# Nanobody mutations against a Lactococcus primase/polymerase

Our target was a bifunctional DNA primase/polymerase from Lactococcus.

Target sequence: MTPKEQALNCINRGFSVIAGYPAGKSERAIIKGSSSGSLDEITVSEWFDEIPNRNIMINLRNSGLICFDLDQHQNGQNGRSVFSRLWNEHSEGEILSTYVEKTPTGNGLHVFFKVPKELFSQPIVRELADGVEIKTHFTPIYPSKRTDGDYIPLND

Starting nanobody, numbered sequentially: QVQLQESGGGLVQAGGSLRLSCAASGRTSEITVFAWFRQTPGKEREFVAAIFKATGLTLYADSVKGRLTISRGNAKNTVSLQMNVLKPDDTAVYYCAAIKLFFTYHEYYWGQGTQVTVSS

Here is the predicted structure of the unmutated complex.
């Protein structure tokens, strides 16, 4: 799937899209003044027609999304294990059923949830536990690339 | 398929405290978030607080920040709302909600509510 195709799919789902730069010097950078994102098909198409291999990002807040960022710490802790343990303790054996991506380095994961607008009334704590963080602004998504790896969906 | 039962409401003097509790039954494994909402007569239901079941992430409305605390209860699939320094403006029916979250949608399940009355 091309960055443009994914961007248009996101818009069709009501997710606000931000264009980044191609992998390299400024892997987390976004087009100046675009941090709120766009739902406009013409605007988004022009970004990716201009530079087809731009990284794609989602404005989480304007899309009604939050993202749990599950990272691996060097001390042997990893956010995947912590999150899986918390999930198993409290979910009564239910399998996690939402969109998940592998992050470019290590065994990190991004876990996305659509949340009601009411739940965005407060700033969200950035770190919940060792290796379990929350993103609420924007984050790269598949098929974005970094020099040290790619964003890879683990499900549809 | 999810049933919710609130308890702990009642009459309290301004400046006092109450602890609300909510127990979920049925298909509770589908619950992602527990939340509290409240409603006064003639007004729309308003968000109070939420907690993610698995991670413990909490969210609060600005009007209750620092006074009300949501937490997971001692029993599985229970949630509590500790209400401190109560004001007459906190008088409302308090509803427990369970929310099933997915990537593209969410579903609510509601309790029947418990009355909290704060006298001046």
């Amino acid at each position: 799937m091309t960055p443009k195709e994914q961007a248009l799919n996101c818009i069709n789902r009501g997710f606000s899209v931000i264009a980044g730069y191609p992998a390299g010097k400024s892997e987390r950078a976004i087009i100046k003044g675009s941090s709120s994102g766009s739902l406009d098909e013409i605007t988004v198409s022009e970004w990716f027609d201009e530079i087809p291999n731009r990284n794609i990002m989602i404005n989480l807040r304007n899309s009604g999304l939050i993202c749990f960022d599950l990272d691996q710490h060097q001390n042997g802790q990893n956010g995947r294990s912590v999150f899986s343990r918390l999930w198993n303790e409290h979910s009564e054996g239910e399998i996690l059923s939402t969109y998940v991506e592998k992050t470019p380095t290590g065994n990190g994961l991004h876990v996305f949830f659509k949340v009601p607008k009411e739940l965005f009334s407060q700033p969200i704590v950035r770190e919940l536990a060792d290796g379990v963080e929350i993103k609420t602004h924007f984050t790269p998504i598949y098929p974005s690339k970094r020099t040290d790896g790619d964003y890879i969906p683990l499900n549809d | 398929q999810v049933q919710l039962q609130e308890s702990g409401g009642g009459l309290v003097q301004a400046g006092g405290s109450l602890r609300l509790s909510c127990a979920a039954s049925g298909r509770t494994s589908e619950i992602t978030v527990f939340a509290w909402f409240r409603q006064t007569p003639g007004k729309e239901r308003e968000f109070v607080a939420a907690i993610f079941k698995a991670t413990g992430l909490t969210l609060y409305a600005d009007s209750v920040k620092g006074r009300l605390t949501i937490s997971r209860g001692n029993a599985k699939n229970t949630v509590s709302l500790q209400m401190n320094v109560l004001k007459p403006d906190d008088t409302a029916v308090y509803y427990c909600a369970a929310i099933k979250l997915f990537f593209t949608y969410h579903e609510y399940y509601w309790g029947q509510g418990t009355q909290v009355t704060v006298s001046s």

Every structure and binding effect here was computed, not measured.

## 1. T55→Y + F102→N

T55→Y + F102→N was predicted to disfavor binding. In CDR2, T55 had rested against target F68, F83 and L128; in CDR3, F102 had met target S97 and K114. The mutant could not be placed reliably, so we kept the starting design as the template.

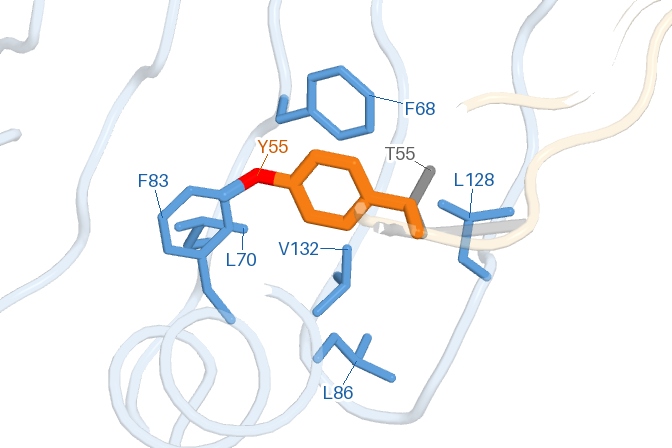
T55→Y near target F68, F83 and L128, with the old side chain gray, the new orange and target residues blue. Dashes in these pictures mark polar contacts in a single prediction; a bond that most other predictions lack is treated as absent in the text.

## 2. F102→G

With F102→G in place, predicted binding rose, giving us a new template. Glycine gave up the contact with target S97 and only grazed target K114, while binder F52 reached target V115. Those contacts hardly explained the gain, though a more flexible CDR3 may have helped.

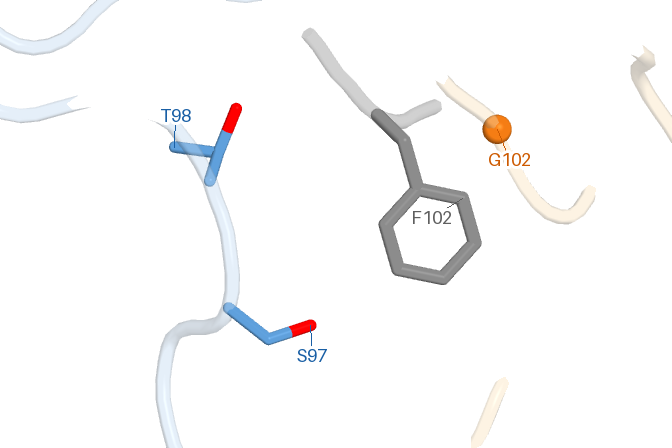
F102→G beside target S97 and T98.

## 3. S29→T + L57→V

When S29→T + L57→V was introduced, predicted binding weakened sharply. S29 in CDR1 had been peripheral, but L57 in CDR2 had lain against target I66, F68, L128 and I134. Valine may have been too short for that hydrophobic patch, but no dependable structure emerged to tell us.

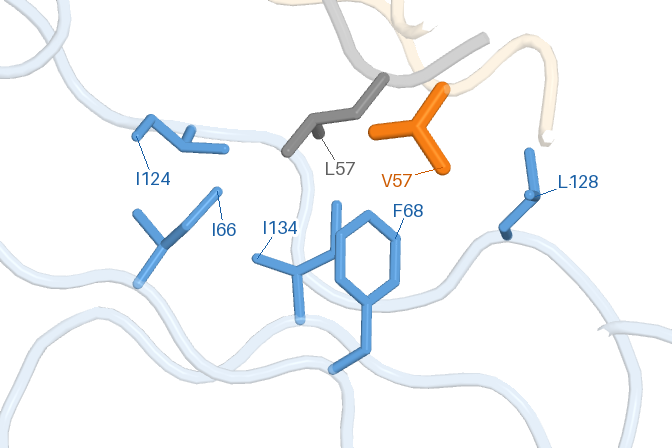
L57→V near target I66, F68, L128 and I134.

## 4. E30→R + T55→W

Compared with the template, E30→R + T55→W produced tighter predicted binding, and we carried both forward. E30 in CDR1 had no steady partner, whereas arginine formed a salt bridge with target E94. Tryptophan kept target F68 and F83, added L86, W87, L96 and F113, and hydrogen-bonded to the F83 backbone. Either charge pairing or hydrophobic burial could have been responsible.

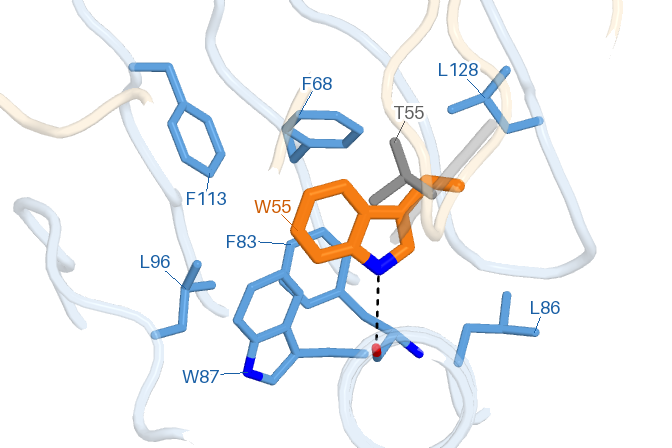
T55→W among target F68, F83, L86 and W87.

## 5. F52→L + G56→H

Once F52→L + G56→H was made in CDR2, the binder was predicted to grip far more loosely. F52 had leaned on target F68 and F113; leucine only skimmed target I66 and F68. Position 56 traded a faint touch on target L128 for one on H90, probably poor compensation for the lost ring.

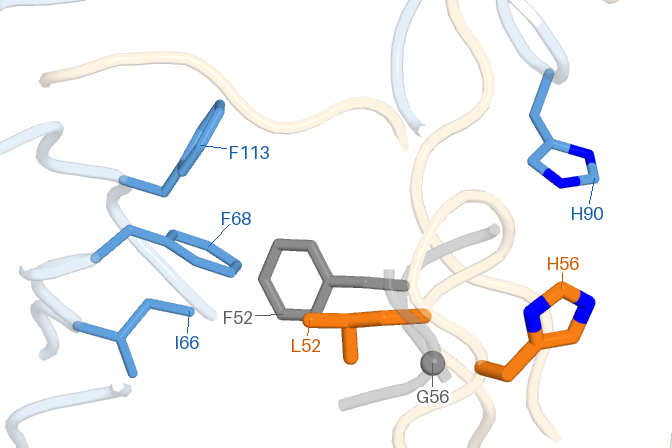
F52→L + G56→H near target I66, F68, H90 and F113.

## 6. S29→G + W55→V

S29→G + W55→V favored binding in the prediction and became the template. Glycine loosened the contact with target S91, and valine covered a smaller patch, target F68, F83 and L128. Meanwhile, binder R27 formed a salt bridge with target E94, and binder T28 and K53 regained target E92. Perhaps the smaller residues let these polar groups settle.

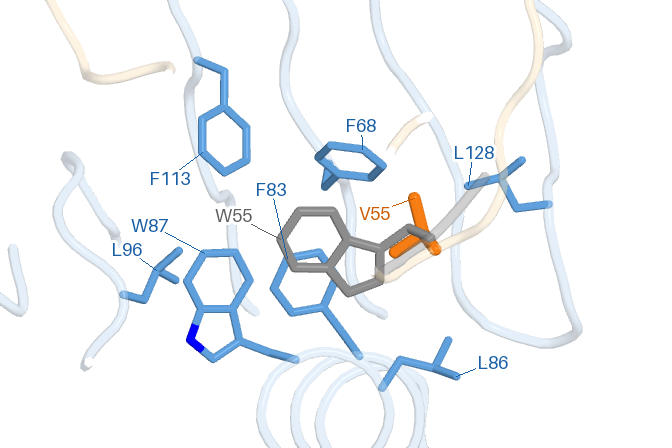
W55→V near target F68, F83, W87 and L128.

## 7. G29→S + A54→I

With G29→S + A54→I in place, predicted binding fell. Serine added a hydrogen bond to target E94, and isoleucine in CDR2 added target S91 to alanine's partners, L86, W87 and H90. But binder R27 and K53 lost their salt bridges, which may have outweighed those gains.

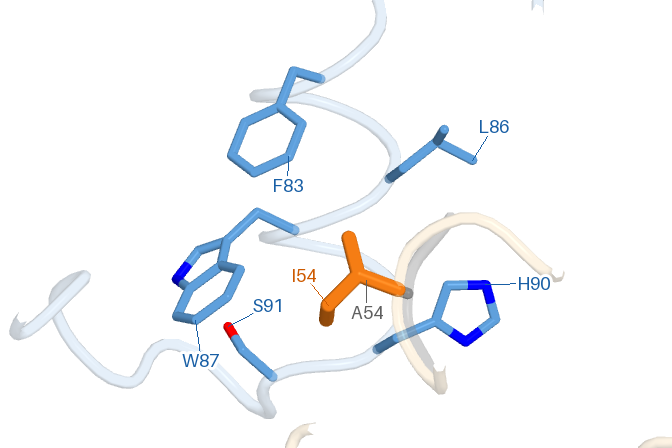
A54→I beside target L86, W87, H90 and S91.

## 8. G29→L + L101→N

Introducing G29→L + L101→N greatly weakened predicted binding. L29 pressed against target E94, which lost its bridge to binder R27. In CDR3, L101 had covered target F113 and V115; asparagine met F113 and K114 instead. A polar amide plausibly suited that nonpolar spot poorly.

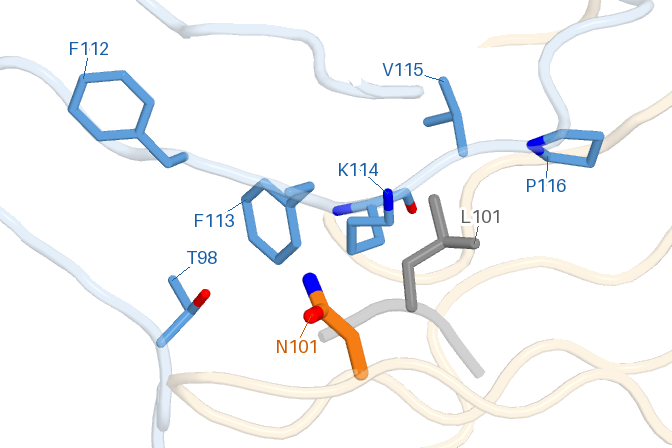
L101→N near target F113, K114 and V115.

## 9. K53→S + L57→I

Against the template, K53→S + L57→I produced looser predicted binding. Serine still touched target H90 but lost lysine's hydrogen bond to that backbone and its salt bridge with target E92. Isoleucine exchanged target I124 for F68, keeping L128 and I134. The missing charge seemed the likelier cause, though it was not isolated.

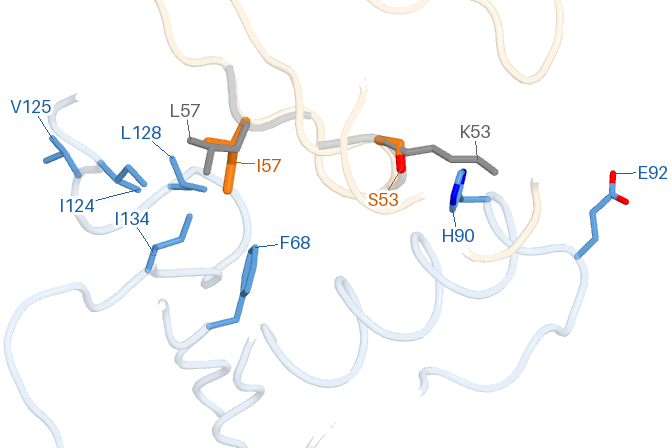
K53→S + L57→I near target H90, E92, L128 and I134.

## 10. H106→G + Y108→F

After H106→G + Y108→F in CDR3, the modelled grip was much looser. H106 had spanned target K114, V115 and P116, while glycine scarcely reached K114. Phenylalanine kept target P116 but lacked the hydroxyl that had bonded to target E118. Both losses may have mattered.

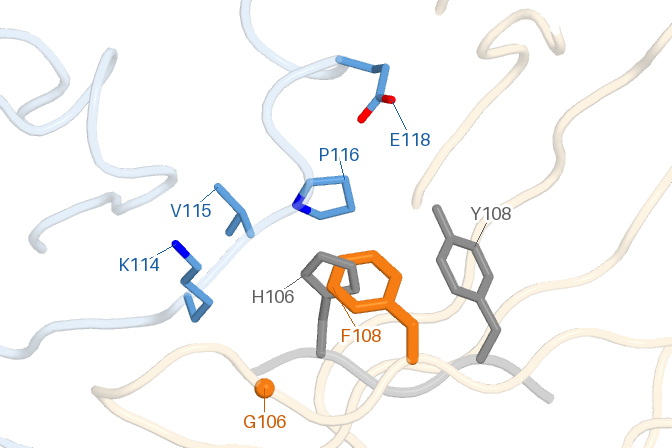
H106→G + Y108→F beside target K114, V115, P116 and E118.

## 11. K53→H + H106→E

K53→H + H106→E was predicted to disfavor binding strongly. H53 kept its contact with target H90, but neither the hydrogen bond nor the bridge to target E92. E106 paired with target K114 but left V115 and P116. Apparently, the new charge pair could not cover those losses.

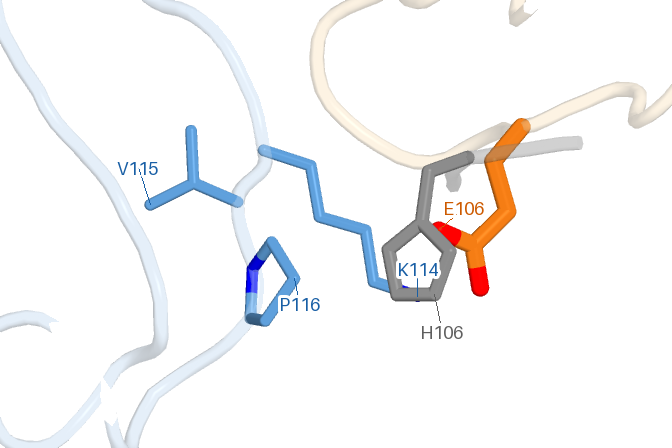
H106→E near target K114, V115 and P116.

## 12. A50→R + Y108→R

With A50→R + Y108→R in place, predicted binding fell steeply. R108 kept target P116 and replaced the hydrogen bond to target E118 with a salt bridge. R50 in CDR2 met target L119, as alanine had, possibly burying a charge against a hydrophobic residue. Binder R30 and K53 also lost their bridges.

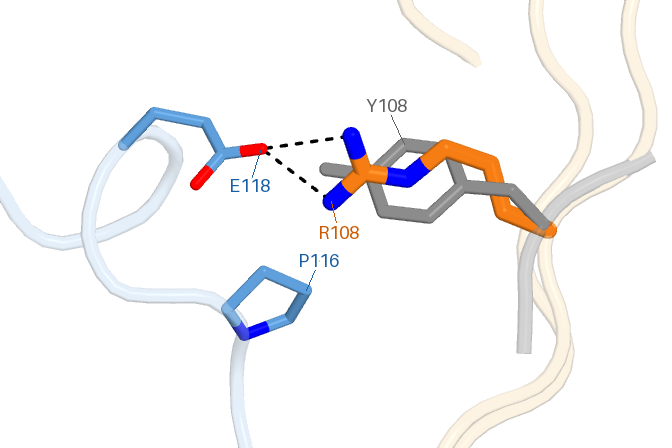
Y108→R beside target P116 and E118.

## 13. F103→L + Y108→L

When F103→L + Y108→L went into CDR3, predicted binding weakened considerably. F103 had nestled among target R13, F15, L65, Y99 and F112. Leucine retained only F15, Y99 and the backbone hydrogen bond to target T98, while L108 lost target P116 and E118. Both sites seemed to need a ring's reach.

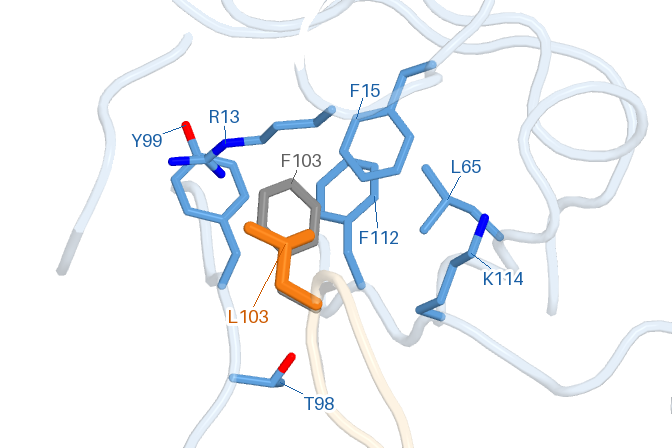
F103→L among target F15, L65, Y99 and F112.

## 14. F103→L + T104→S

Relative to the template, F103→L + T104→S produced looser predicted binding. This time L103 merely brushed target T98 and K114, and serine lost threonine's contacts with target R13 and F15. Again, smaller side chains apparently left this pocket underfilled.

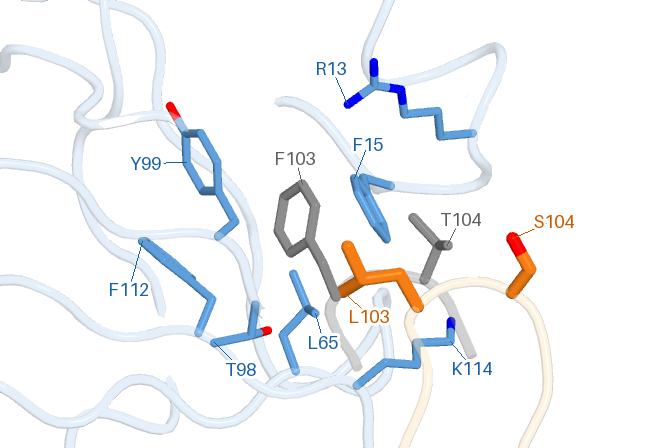
F103→L + T104→S near target R13, F15 and Y99.

## 15. L101→G

Once L101→G was made, the expected grip was far looser. Glycine abandoned target F113 and V115 and hardly reached S97, while binder R27 and T28 lost their polar contacts. This single mutation suggested that leucine helped seat the wider interface.

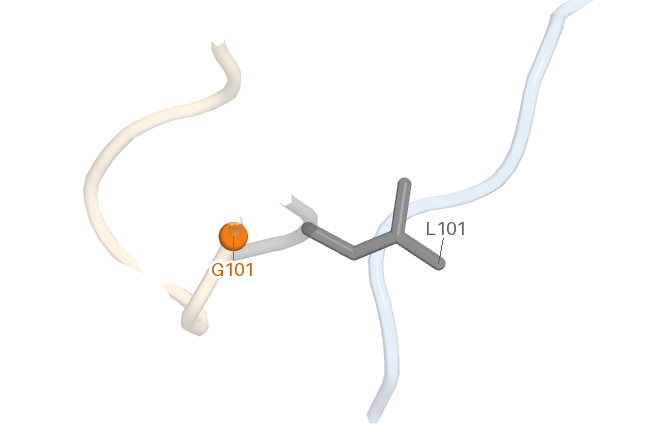
L101→G, with the old binder laid onto the new pose and no target residue close enough to draw.

## 16. A50→P + F52→G

A50→P + F52→G heavily disfavored predicted binding. A50 had touched target L119, and F52 target I66 and F68. Proline could have distorted the strand, and glycine removed a hydrophobic ring, but the modelled complex was too uncertain to show what happened.

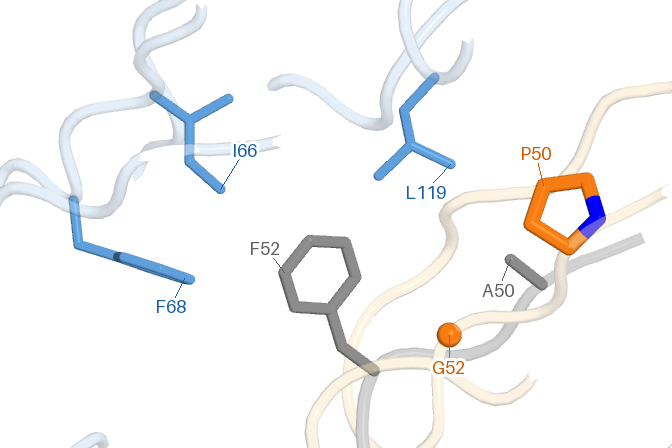
A50→P + F52→G near target I66, F68 and L119.

## 17. G29→R + L59→D

With G29→R + L59→D in place, predicted binding dropped sharply. R29 lay against target E94, but binder R27 lost its bridge there. In CDR2, aspartate left leucine's partners, target L119 and I124, and hydrogen-bonded to the target F120 backbone. That was probably a poor trade for hydrophobic contact.

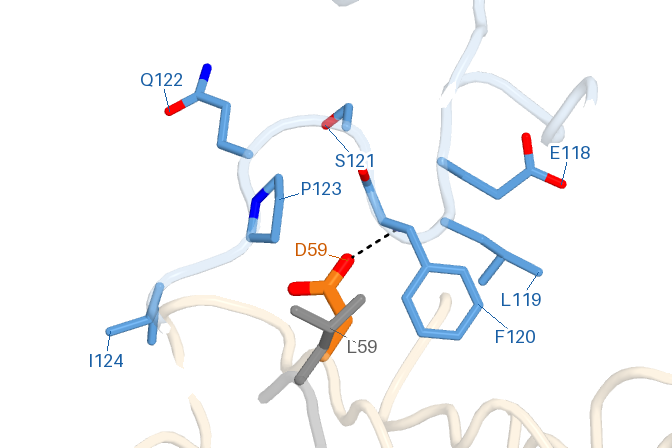
L59→D near target L119, F120 and I124.

## 18. L101→F

Introducing L101→F weakened predicted binding substantially. The ring kept target F113 and reached W87 and S97, but left V115, and binder R27 and T28 again lost their polar contacts. Since larger, smaller and polar replacements had all lost V115, leucine's shape seemed to matter beyond hydrophobicity alone.

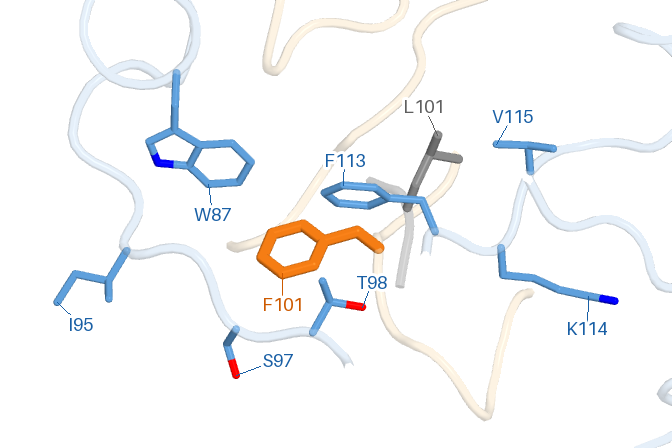
L101→F near target W87, S97, F113 and V115.

## What this target wanted

The best design was mutant 6, carrying S29→G + E30→R + T55→V + F102→G. It was predicted to bind far better than the start, with a confidently modelled interface.

Final sequence: QVQLQESGGGLVQAGGSLRLSCAASGRTGRITVFAWFRQTPGKEREFVAAIFKAVGLTLYADSVKGRLTISRGNAKNTVSLQMNVLKPDDTAVYYCAAIKLGFTYHEYYWGQGTQVTVSS

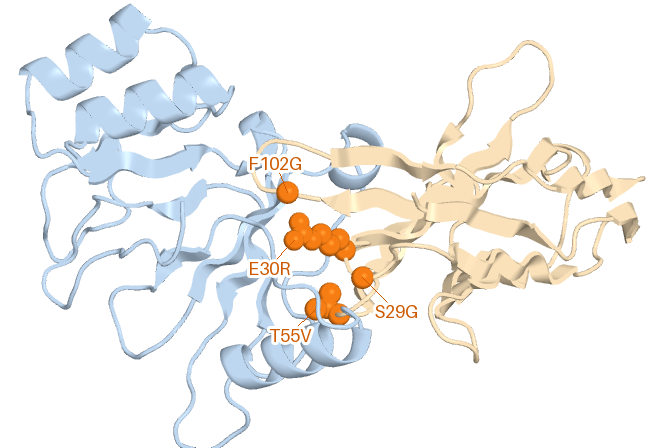
The final complex, with the target pale blue, the binder pale orange and side chains that differ from the start as orange spheres.

The predictions favored a hydrophobic CDR2: binder F52, V55 and L57 over the target patch around F68 and L128, with small A50 and nonpolar L59 against target L119. In CDR3, they favored leucine at 101 against target F113 and V115, glycine at 102, phenylalanine at 103 by target F15 and Y99, and H106 and Y108 around target P116. Positive binder residues R27, R30 and K53 complemented acidic target E92 and E94, with glycine at 29 perhaps leaving them room.

The clearest predicted warning was against replacing binder L101. Paired mutations, where blame was less certain, also argued against trimming the binder's rings, putting charges against target L119, or accepting a new polar bond at the expense of established contacts.